The target was a protein from Clostridium swellfunianum that contains an Activator of Hsp90 ATPase homologue 1/2-like C-terminal domain.

Target sequence: MKTLTFETTILTTLEKLWSAWTCPELITKWFAPEANISPVVGGAFELFFDPSNKEHMTTKGCKIIEFNPYKTLSVTWKGPDDFENIMNKTPLTVVNVTFLEEGKLLKVKVAHCGFGDDKQWNDAINWHEIAWNGVLISLKDYLENNEGVCCCCS

Its site was mainly a helical surface running from K119 to D141. There the nonpolar W127, I130, A131, V135 and I137, together with G134, lay among polar residues such as N122, N126, E129 and N133. Loop residues F49, D50, M57 and D82 bordered it.

The binder was a 121-residue nanobody, numbered here sequentially along its chain and not by an antibody scheme.

Starting design: QVQLVESGGGLVQAGDSLRLSCAASGLTLSDYIMGWFRQAPGREREFVASIPSGSPYTYGTDSVKGRFAISRDNAKNTMYLQMNSLKPEDTAVYYCAALDPGRPPFFKLYWGQGTQVTVSS

Folding the sequences together gives this model.
């Protein structure tokens, strides 16, 4: 079993960073076009990457499994359609997001756990390496430019 | 039909520099998350660096940070990997990759054929 780890540092506030992950109106500015998030343990954490067909490219059915405000967010996860046969079956992979203050910067760390070891899983690993790096850079760009940021989910 | 063609590989000495190119056709490179991967003999393919669509930011794995720089030229529809201070452990086949972040088929990852980089001590 393999864990993928990613991190970036962002010039932002902890409140803005936390809200970007937990508020559906904000997460849709940088991560996915549509989202359904109920910010409690056991609540939904569902992203929809294809609004025209919500049965595909989605984390529908995924849940928050750890919710420690401003510190940690852990969710179950599903993969893209190409990997549904390994990633969208129980046990699901888990995404752990942690937030750390480092001087005037915030560090966000993503640990994506539960990847298997065979060829099919290695293809999924390679896919997620490029996807998560793109996602974290999108987050950094969104928060540091502060364009159109809504604070209404605090 | 999406095609990615790498070039610029070769045999170099430790400490040398090399620039890889990835020419894309069948896609507009600026609309994709672009990346470089590498595969050393007997190892799994591993991530090297990426550049998302529309952003000036880039990301590179720790082992190449400060030595490798990813860039793109949207007018030529070409991505580059500038590799400086090469080490023998950088020896691998280098693959360019493109990920479609938001159009059907969503999140399909396209691969080039690879280019060999060999760094001798």
């Amino acid at each position: 079993m393999k864990t993928l780890t990613f991190e970036t540092t962002i010039l932002t506030t902890l409140e803005k960073l936390w809200s970007a992950w937990t508020c559906p109106e904000l997460i849709t500015k940088w991560f996915a076009p549509e989202a359904n998030i109920s910010p409690v343990v056991g609540g939904a954490f569902e992203l929809f990457f294809d609004p025209s067909n919500k049965e595909h490219m989605t984390t529908k059915g995924c849940k928050i499994i750890e919710f420690n405000p401003y510190k940690t967010l852990s969710v179950t996860w599903k993969g893209p359609d190409d990997f549904e046969n390994i990633m969208n079956k129980t046990p699901l992979t888990v995404v752990n997001v942690t937030f750390l203050e480092e001087g005037k910067l915030l560090k966000v760390k993503v640990a994506h756990c539960g990847f298997g070891d065979d060829k099919q899983w290695n293809d999924a690993i390679n896919w997620h390496e490029i996807a998560w790096n793109g996602v974290l850079i999108s987050l950094k760009d969104y928060l540091e430019n502060n364009e159109g940021v809504c604070c209404c989910c605090s | 039909q999406v095609q990615l063609v790498e070039s610029g590989g070769g045999l170099v000495q430790a400490g040398d520099s090399l620039r890889l190119s990835c020419a894309a056709s069948g896609l507009t490179l600026s609309d994709y998350i672009m990346g470089w991967f590498r595969q050393a003999p007997g190892r799994e393919r591993e991530f090297v660096a990426s550049i998302p669509s529309g952003s000036p930011y880039t990301y590179g794995t720790d082992s190449v940070k400060g030595r490798f720089a990813i860039s793109r030229d949207n007018a030529k529809n070409t991505m580059y990997l500038q590799m400086n201070s090469l080490k023998p452990e950088d020896t691998a086949v280098y693959y360019c990759a493109a990920l479609d972040p938001g159009r059907p088929p969503f999140f399909k990852l396209y691969w080039g054929q690879g280019t060999q980089v060999t760094v001798s001590s």

All structures and outcomes here were computed, and none was measured. Each variant made one or two swaps in the baseline, the best design up to that point, and was compared with it. Swaps always refer to binder residues.

## Variant 1: L109F

L109, in the binder's CDR3, rested against the target's W127 and I130. Phenylalanine in its place was predicted to weaken binding, and the swap was dropped. The new ring kept I130 but lost W127, suggesting that a flat, rigid side chain fitted beside the tryptophan less well than branched leucine.

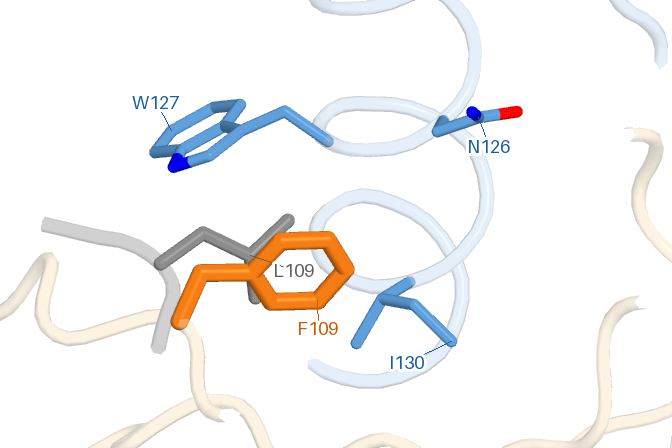
L109F near target N126, W127 and I130, with the old side chain in gray, the new one in orange and target residues in blue. Here and below, any dashes link polar atoms that lie close in one sampled model; the description keeps to bonds found in a majority of the models.

## Variant 2: L99R

This swap put arginine in place of CDR3's L99, which nestled among target W127, I130 and A131. Predicted affinity was far lower, so leucine stayed. The complex could not be modelled reliably, leaving no contacts to interpret. A likely cause was the cost of burying a long, charged side chain in a nonpolar patch.

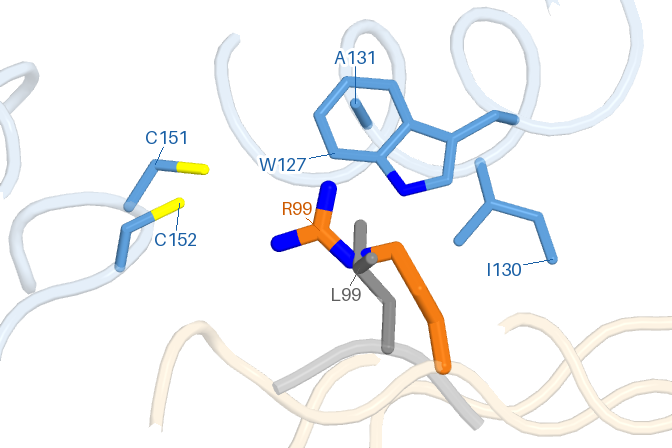
L99R with target W127, I130, A131, C151 and C152.

## Variant 3: G35P

G35, in CDR1, only grazed the target's I130. With proline there, the nanobody was predicted to bind far more weakly, and the baseline stood. No dependable binding arrangement emerged. Proline adds bulk, restricts the backbone and removes an amide hydrogen, so it may have crowded the interface or disturbed the nanobody's own fold.

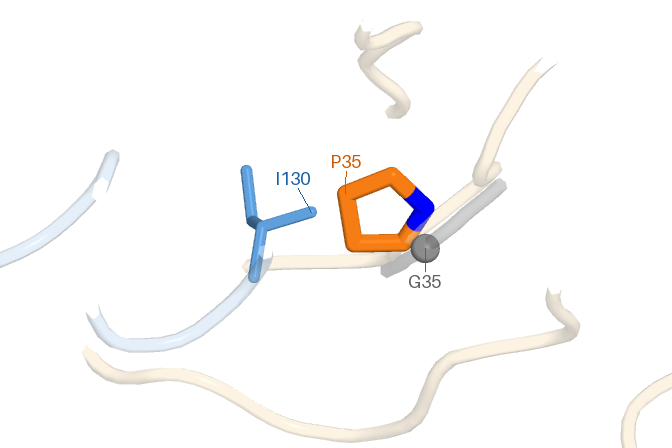
G35P beside target I130.

## Variant 4: L99D and L109R

Both CDR3 leucines took on charges here. Each had touched target W127 and I130, and L99 also reached A131. The pair was predicted to weaken binding severely and was discarded. The binder's placement became uncertain, plausibly because charged groups suit that hydrophobic surface poorly, though the effect could not be assigned to either swap alone.

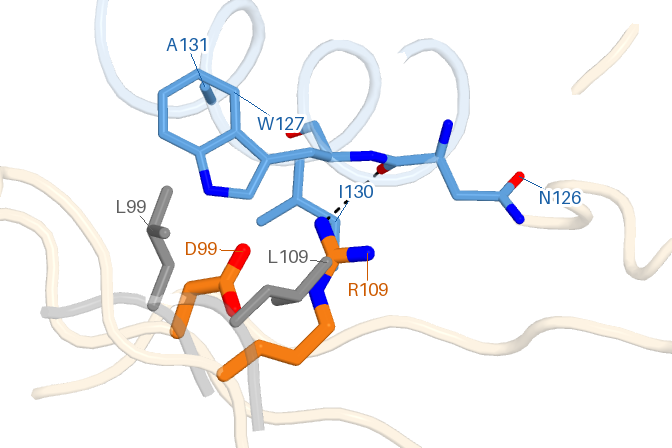
L99D and L109R with target N126, W127, I130 and A131.

## Variant 5: F107H

F107, in CDR3, leaned on target M57 with its ring and hydrogen-bonded to W127 through its backbone. Histidine left predicted affinity about the same and was not adopted. The M57 contact disappeared, and binder L109 shifted from I130 to N126. The backbone bond survived, which may explain why a smaller, more polar ring was tolerated.

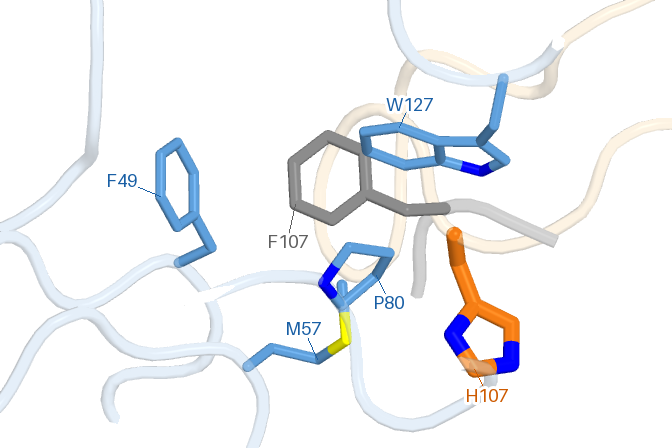
F107H among target F49, M57, P80 and W127.

## Variant 6: P101L

P101, in CDR3, had no consistent contact with the target. Replacing it with leucine was predicted to strengthen binding, and this variant became the baseline. L101 just brushed target A131 and V135, while binder F107 picked up P80 and L109 let go of I130. With so little direct contact, the gain may have come from freeing the loop of proline's constraint.

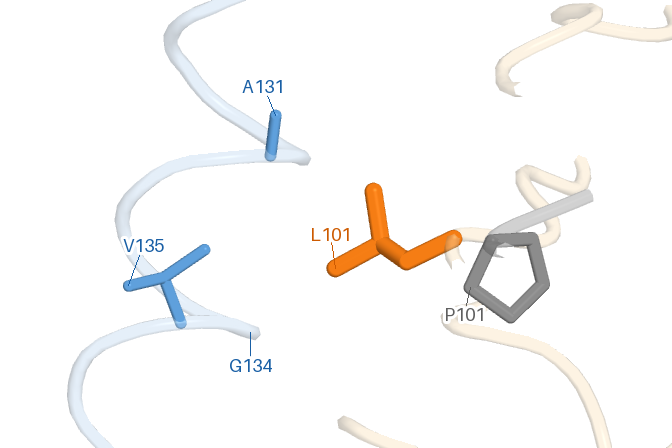
P101L near target A131, G134 and V135.

## Variant 7: I33W

I33, in CDR1, lay against target I130 and G134. The modelled interface improved with tryptophan there, and the swap was carried forward. W33 kept both partners and extended to A131 and V135. Binder P52 also gained G134, while F107 lost P80. Glycine and alanine leave a low spot on a helix surface, and the broad indole probably covered it more fully than isoleucine.

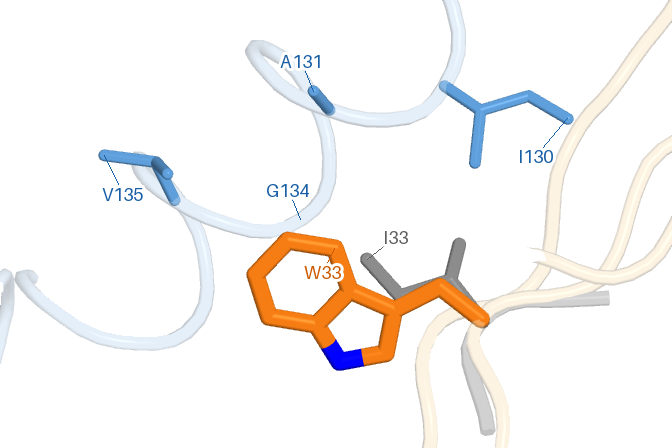
I33W with target I130, A131, G134 and V135.

## Variant 8: Y57Q and L101S

In the baseline, CDR2's Y57 sat against target I137, and L101 held no lasting contact. Glutamine and serine together were predicted to bind better, so both entered the baseline. Q57 still met I137, and S101 had no regular partner. The contacts did not explain the gain. Polar side chains may have suited these positions, but neither swap could be credited separately.

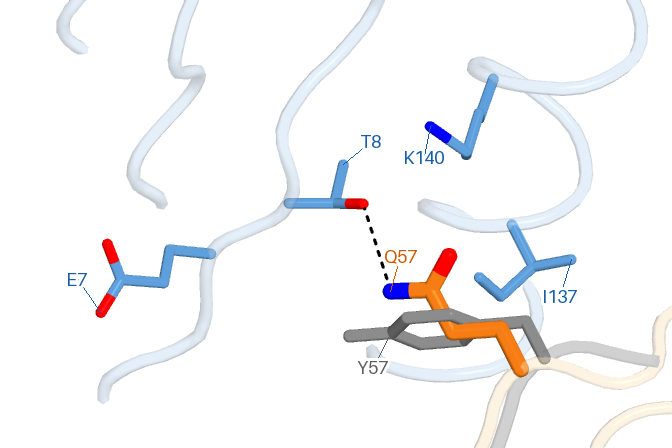
Y57Q with target E7, T8, I137 and K140.

## Variant 9: G54N

G54, in CDR2, made only a glancing contact with target D141. Asparagine made little difference to predicted binding, and glycine was retained. N54 found no stable partner, so this part of the loop probably lay at the margin of the interface.

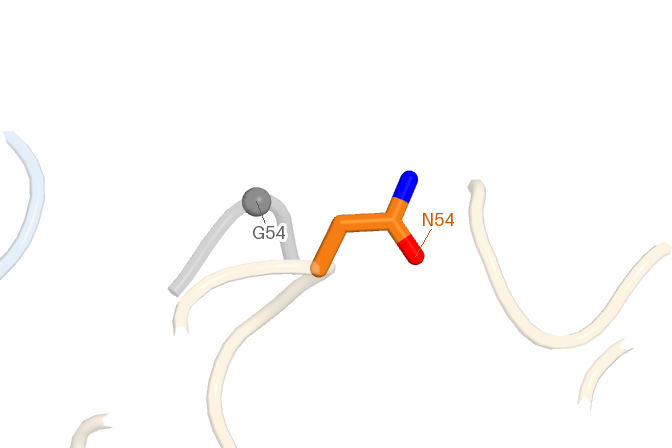
G54N, with no target residue close enough to be drawn.

## Variant 10: G102R

Arginine replaced G102, a CDR3 residue without persistent target contacts. The modelled interface neither improved nor deteriorated, and the baseline was unchanged. R102 likewise failed to engage the target. A large, charged side chain was presumably harmless here because it could remain in solvent.

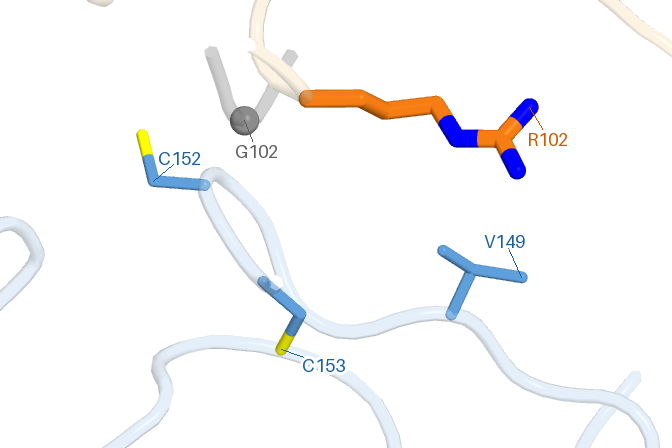
G102R with target V149, C152 and C153.

## Variant 11: S101L and K108Y

Of these CDR3 residues, S101 had no regular target partner and K108 lightly touched D82. The double swap was predicted to bind much worse and was set aside. It yielded no trustworthy model of the complex. Since leucine had been accommodated at 101 before, suspicion fell on K108Y, although this variant alone could not establish that.

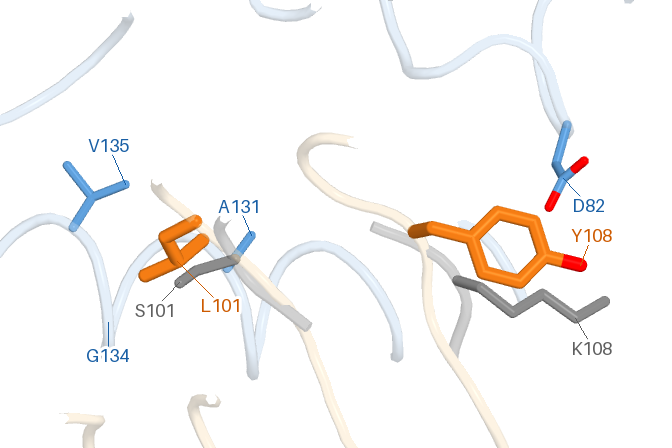
S101L and K108Y with target D82, A131, G134 and V135.

## Variant 12: D100G and S101L

Neither D100 nor S101, neighbours in CDR3, held on to the target. With glycine and leucine in their places, predicted affinity was essentially unchanged, and neither was kept. L101 skimmed C151 near the target's C-terminus. Binder W33 gained C151 and regained I130, which had slipped from its contacts, and F107 reached C152. These additions brought no evident net benefit.

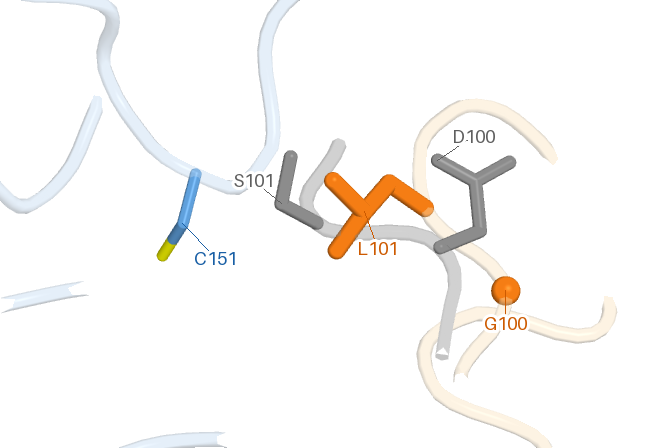
D100G and S101L near target C151.

## Variant 13: P52A and S101L

P52, in CDR2, fitted against target G134 and I137, whereas S101 had no settled contact. This combination was predicted to bind more weakly and was not carried forward. A52 kept I137 but lost G134, and L101 stayed unengaged. Losing the proline ring's close fit to the helix was a plausible cause, though a contribution from S101L could not be excluded.

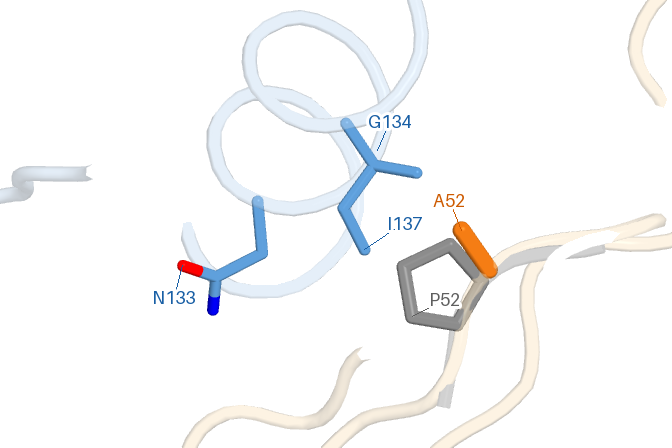
P52A with target N133, G134 and I137.

## Variant 14: K108Y

Here tyrosine alone replaced K108, which just reached target D82. The modelled interface deteriorated sharply, so lysine remained. Y108 still grazed D82, and binder F106 lost M57, small changes for such a large effect. Lysine's positive charge may have complemented the aspartate, or tyrosine may have distorted CDR3. Either way, this swap could account for the outcome of variant 11.

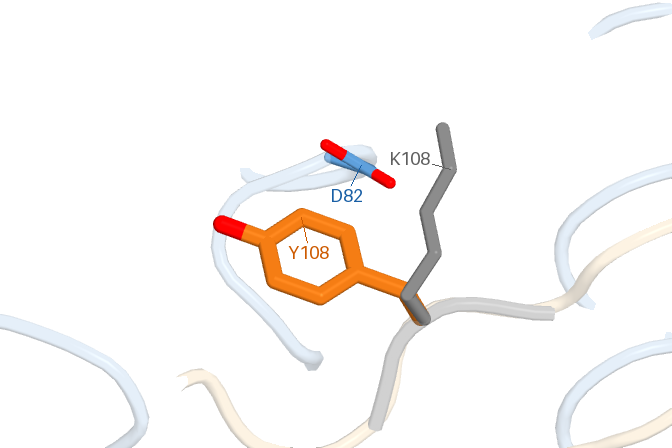
K108Y beside target D82.

## Variant 15: P105G

P105, in CDR3, lacked a durable contact with the target. Glycine was predicted to bind about equally well and was not taken up. G105 came lightly against target D50, binder W33 recovered I130, and F106 lost M57. The loop apparently did not depend on proline's rigidity at this position.

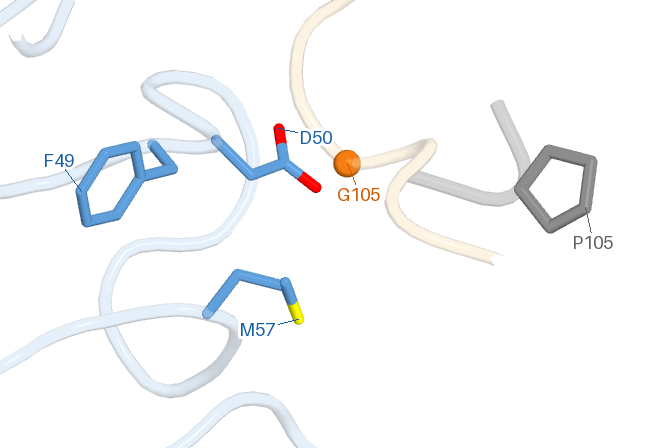
P105G near target F49, D50 and M57, with the old binder laid onto the new pose.

## Variant 16: G35V and L99F

These swaps enlarged G35, which scarcely met target I130, and L99, which lay against W127, I130 and A131. Predicted affinity fell steeply, and both were rejected. The binder could not be placed with confidence. Both new residues were nonpolar, so crowding around I130 seemed a likely explanation, but their separate effects were unknown.

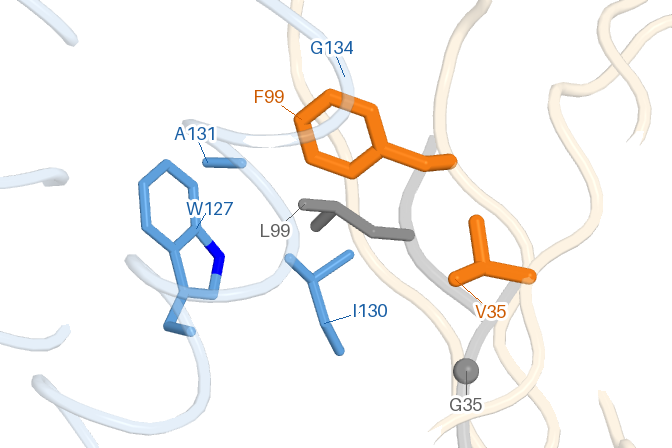
G35V and L99F with target W127, I130, A131 and G134.

## Variant 17: F107Y

By now F107 contacted target F49, M57 and W127, and still made its backbone hydrogen bond to W127. Tyrosine had no appreciable effect on predicted binding, so phenylalanine stayed. Y107 preserved all these interactions, and its hydroxyl appeared to add nothing. As with histidine, the ring changed while the backbone bond held.

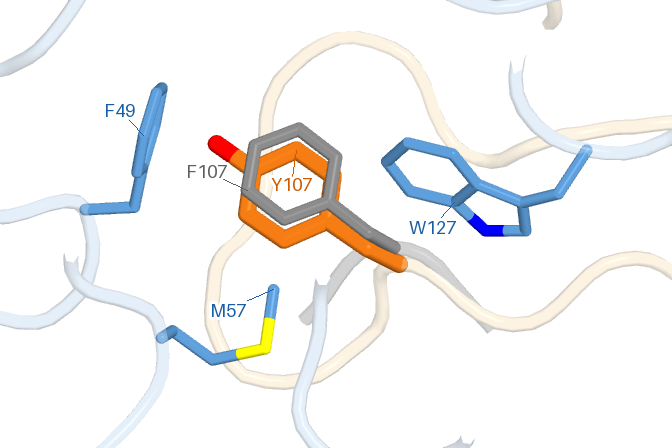
F107Y among target F49, M57 and W127.

## Variant 18: P52D and L109Y

P52 lay on target G134 and I137, and L109 on W127. Aspartate and tyrosine together were predicted to weaken binding greatly, leaving the baseline in place. No reliable pose was found. A charge against a nonpolar stretch of helix could have been costly, as could another aromatic ring at 109, and the pairing left their shares unresolved.

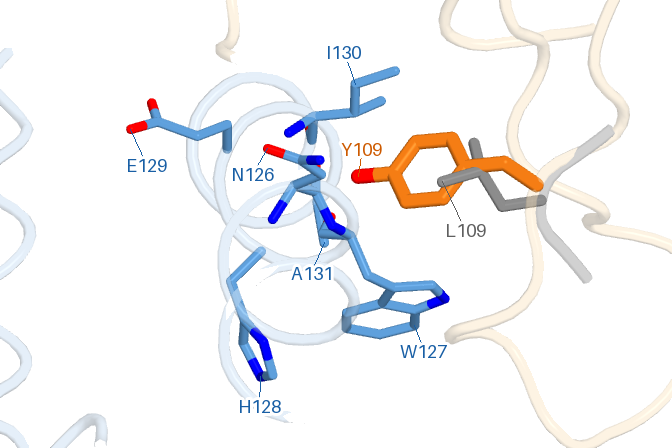
L109Y with target N126 through A131, the variant laid onto the earlier design's pose.

## The final design

The best design overall was variant 8, which differed from the start by I33W, Y57Q and P101S. It was predicted to bind far more tightly than the starting nanobody, and its interface was modelled with confidence.

Final design: QVQLVESGGGLVQAGDSLRLSCAASGLTLSDYWMGWFRQAPGREREFVASIPSGSPQTYGTDSVKGRFAISRDNAKNTMYLQMNSLKPEDTAVYYCAALDSGRPPFFKLYWGQGTQVTVSS

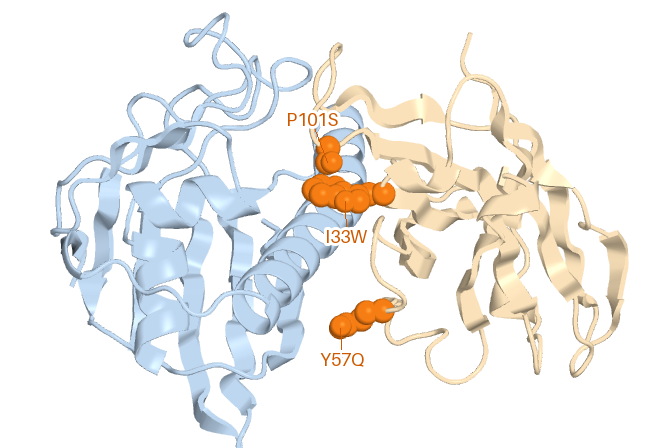
The whole final complex, with the target in pale blue, the binder in pale orange and side chains that differ from the start as orange spheres.

For this target, the predictions favored well-fitted nonpolar cover of the helix. That meant a broad tryptophan at binder position 33 over target A131, G134 and V135, leucine at 99 against W127, I130 and A131, and leucine at 109 beside W127. Proline appeared to suit 52, against G134 and I137. Position 107 accepted phenylalanine, tyrosine or histidine, each keeping the backbone bond to W127, while lysine was strongly preferred to tyrosine at 108, near D82.

Around this core, binder F37, E44, R45, F47 and W111 met the helix between N122 and I130, S50 and Y59 met N133, and F106 met D50 and M57. None of these was varied, so their side-chain preferences remained open. Glutamine at 57 and serine at 101 were favored as a pair, and the swaps tried at 54, 100, 102 and 105 offered no predicted gain.

The predictions argued against arginine at 99, proline at 35, phenylalanine at 109 and tyrosine at 108. With less certainty, because the evidence came from paired swaps, they favored keeping glycine at 35 over valine, leaving P52 alone, and avoiding charges or added bulk at both 99 and 109.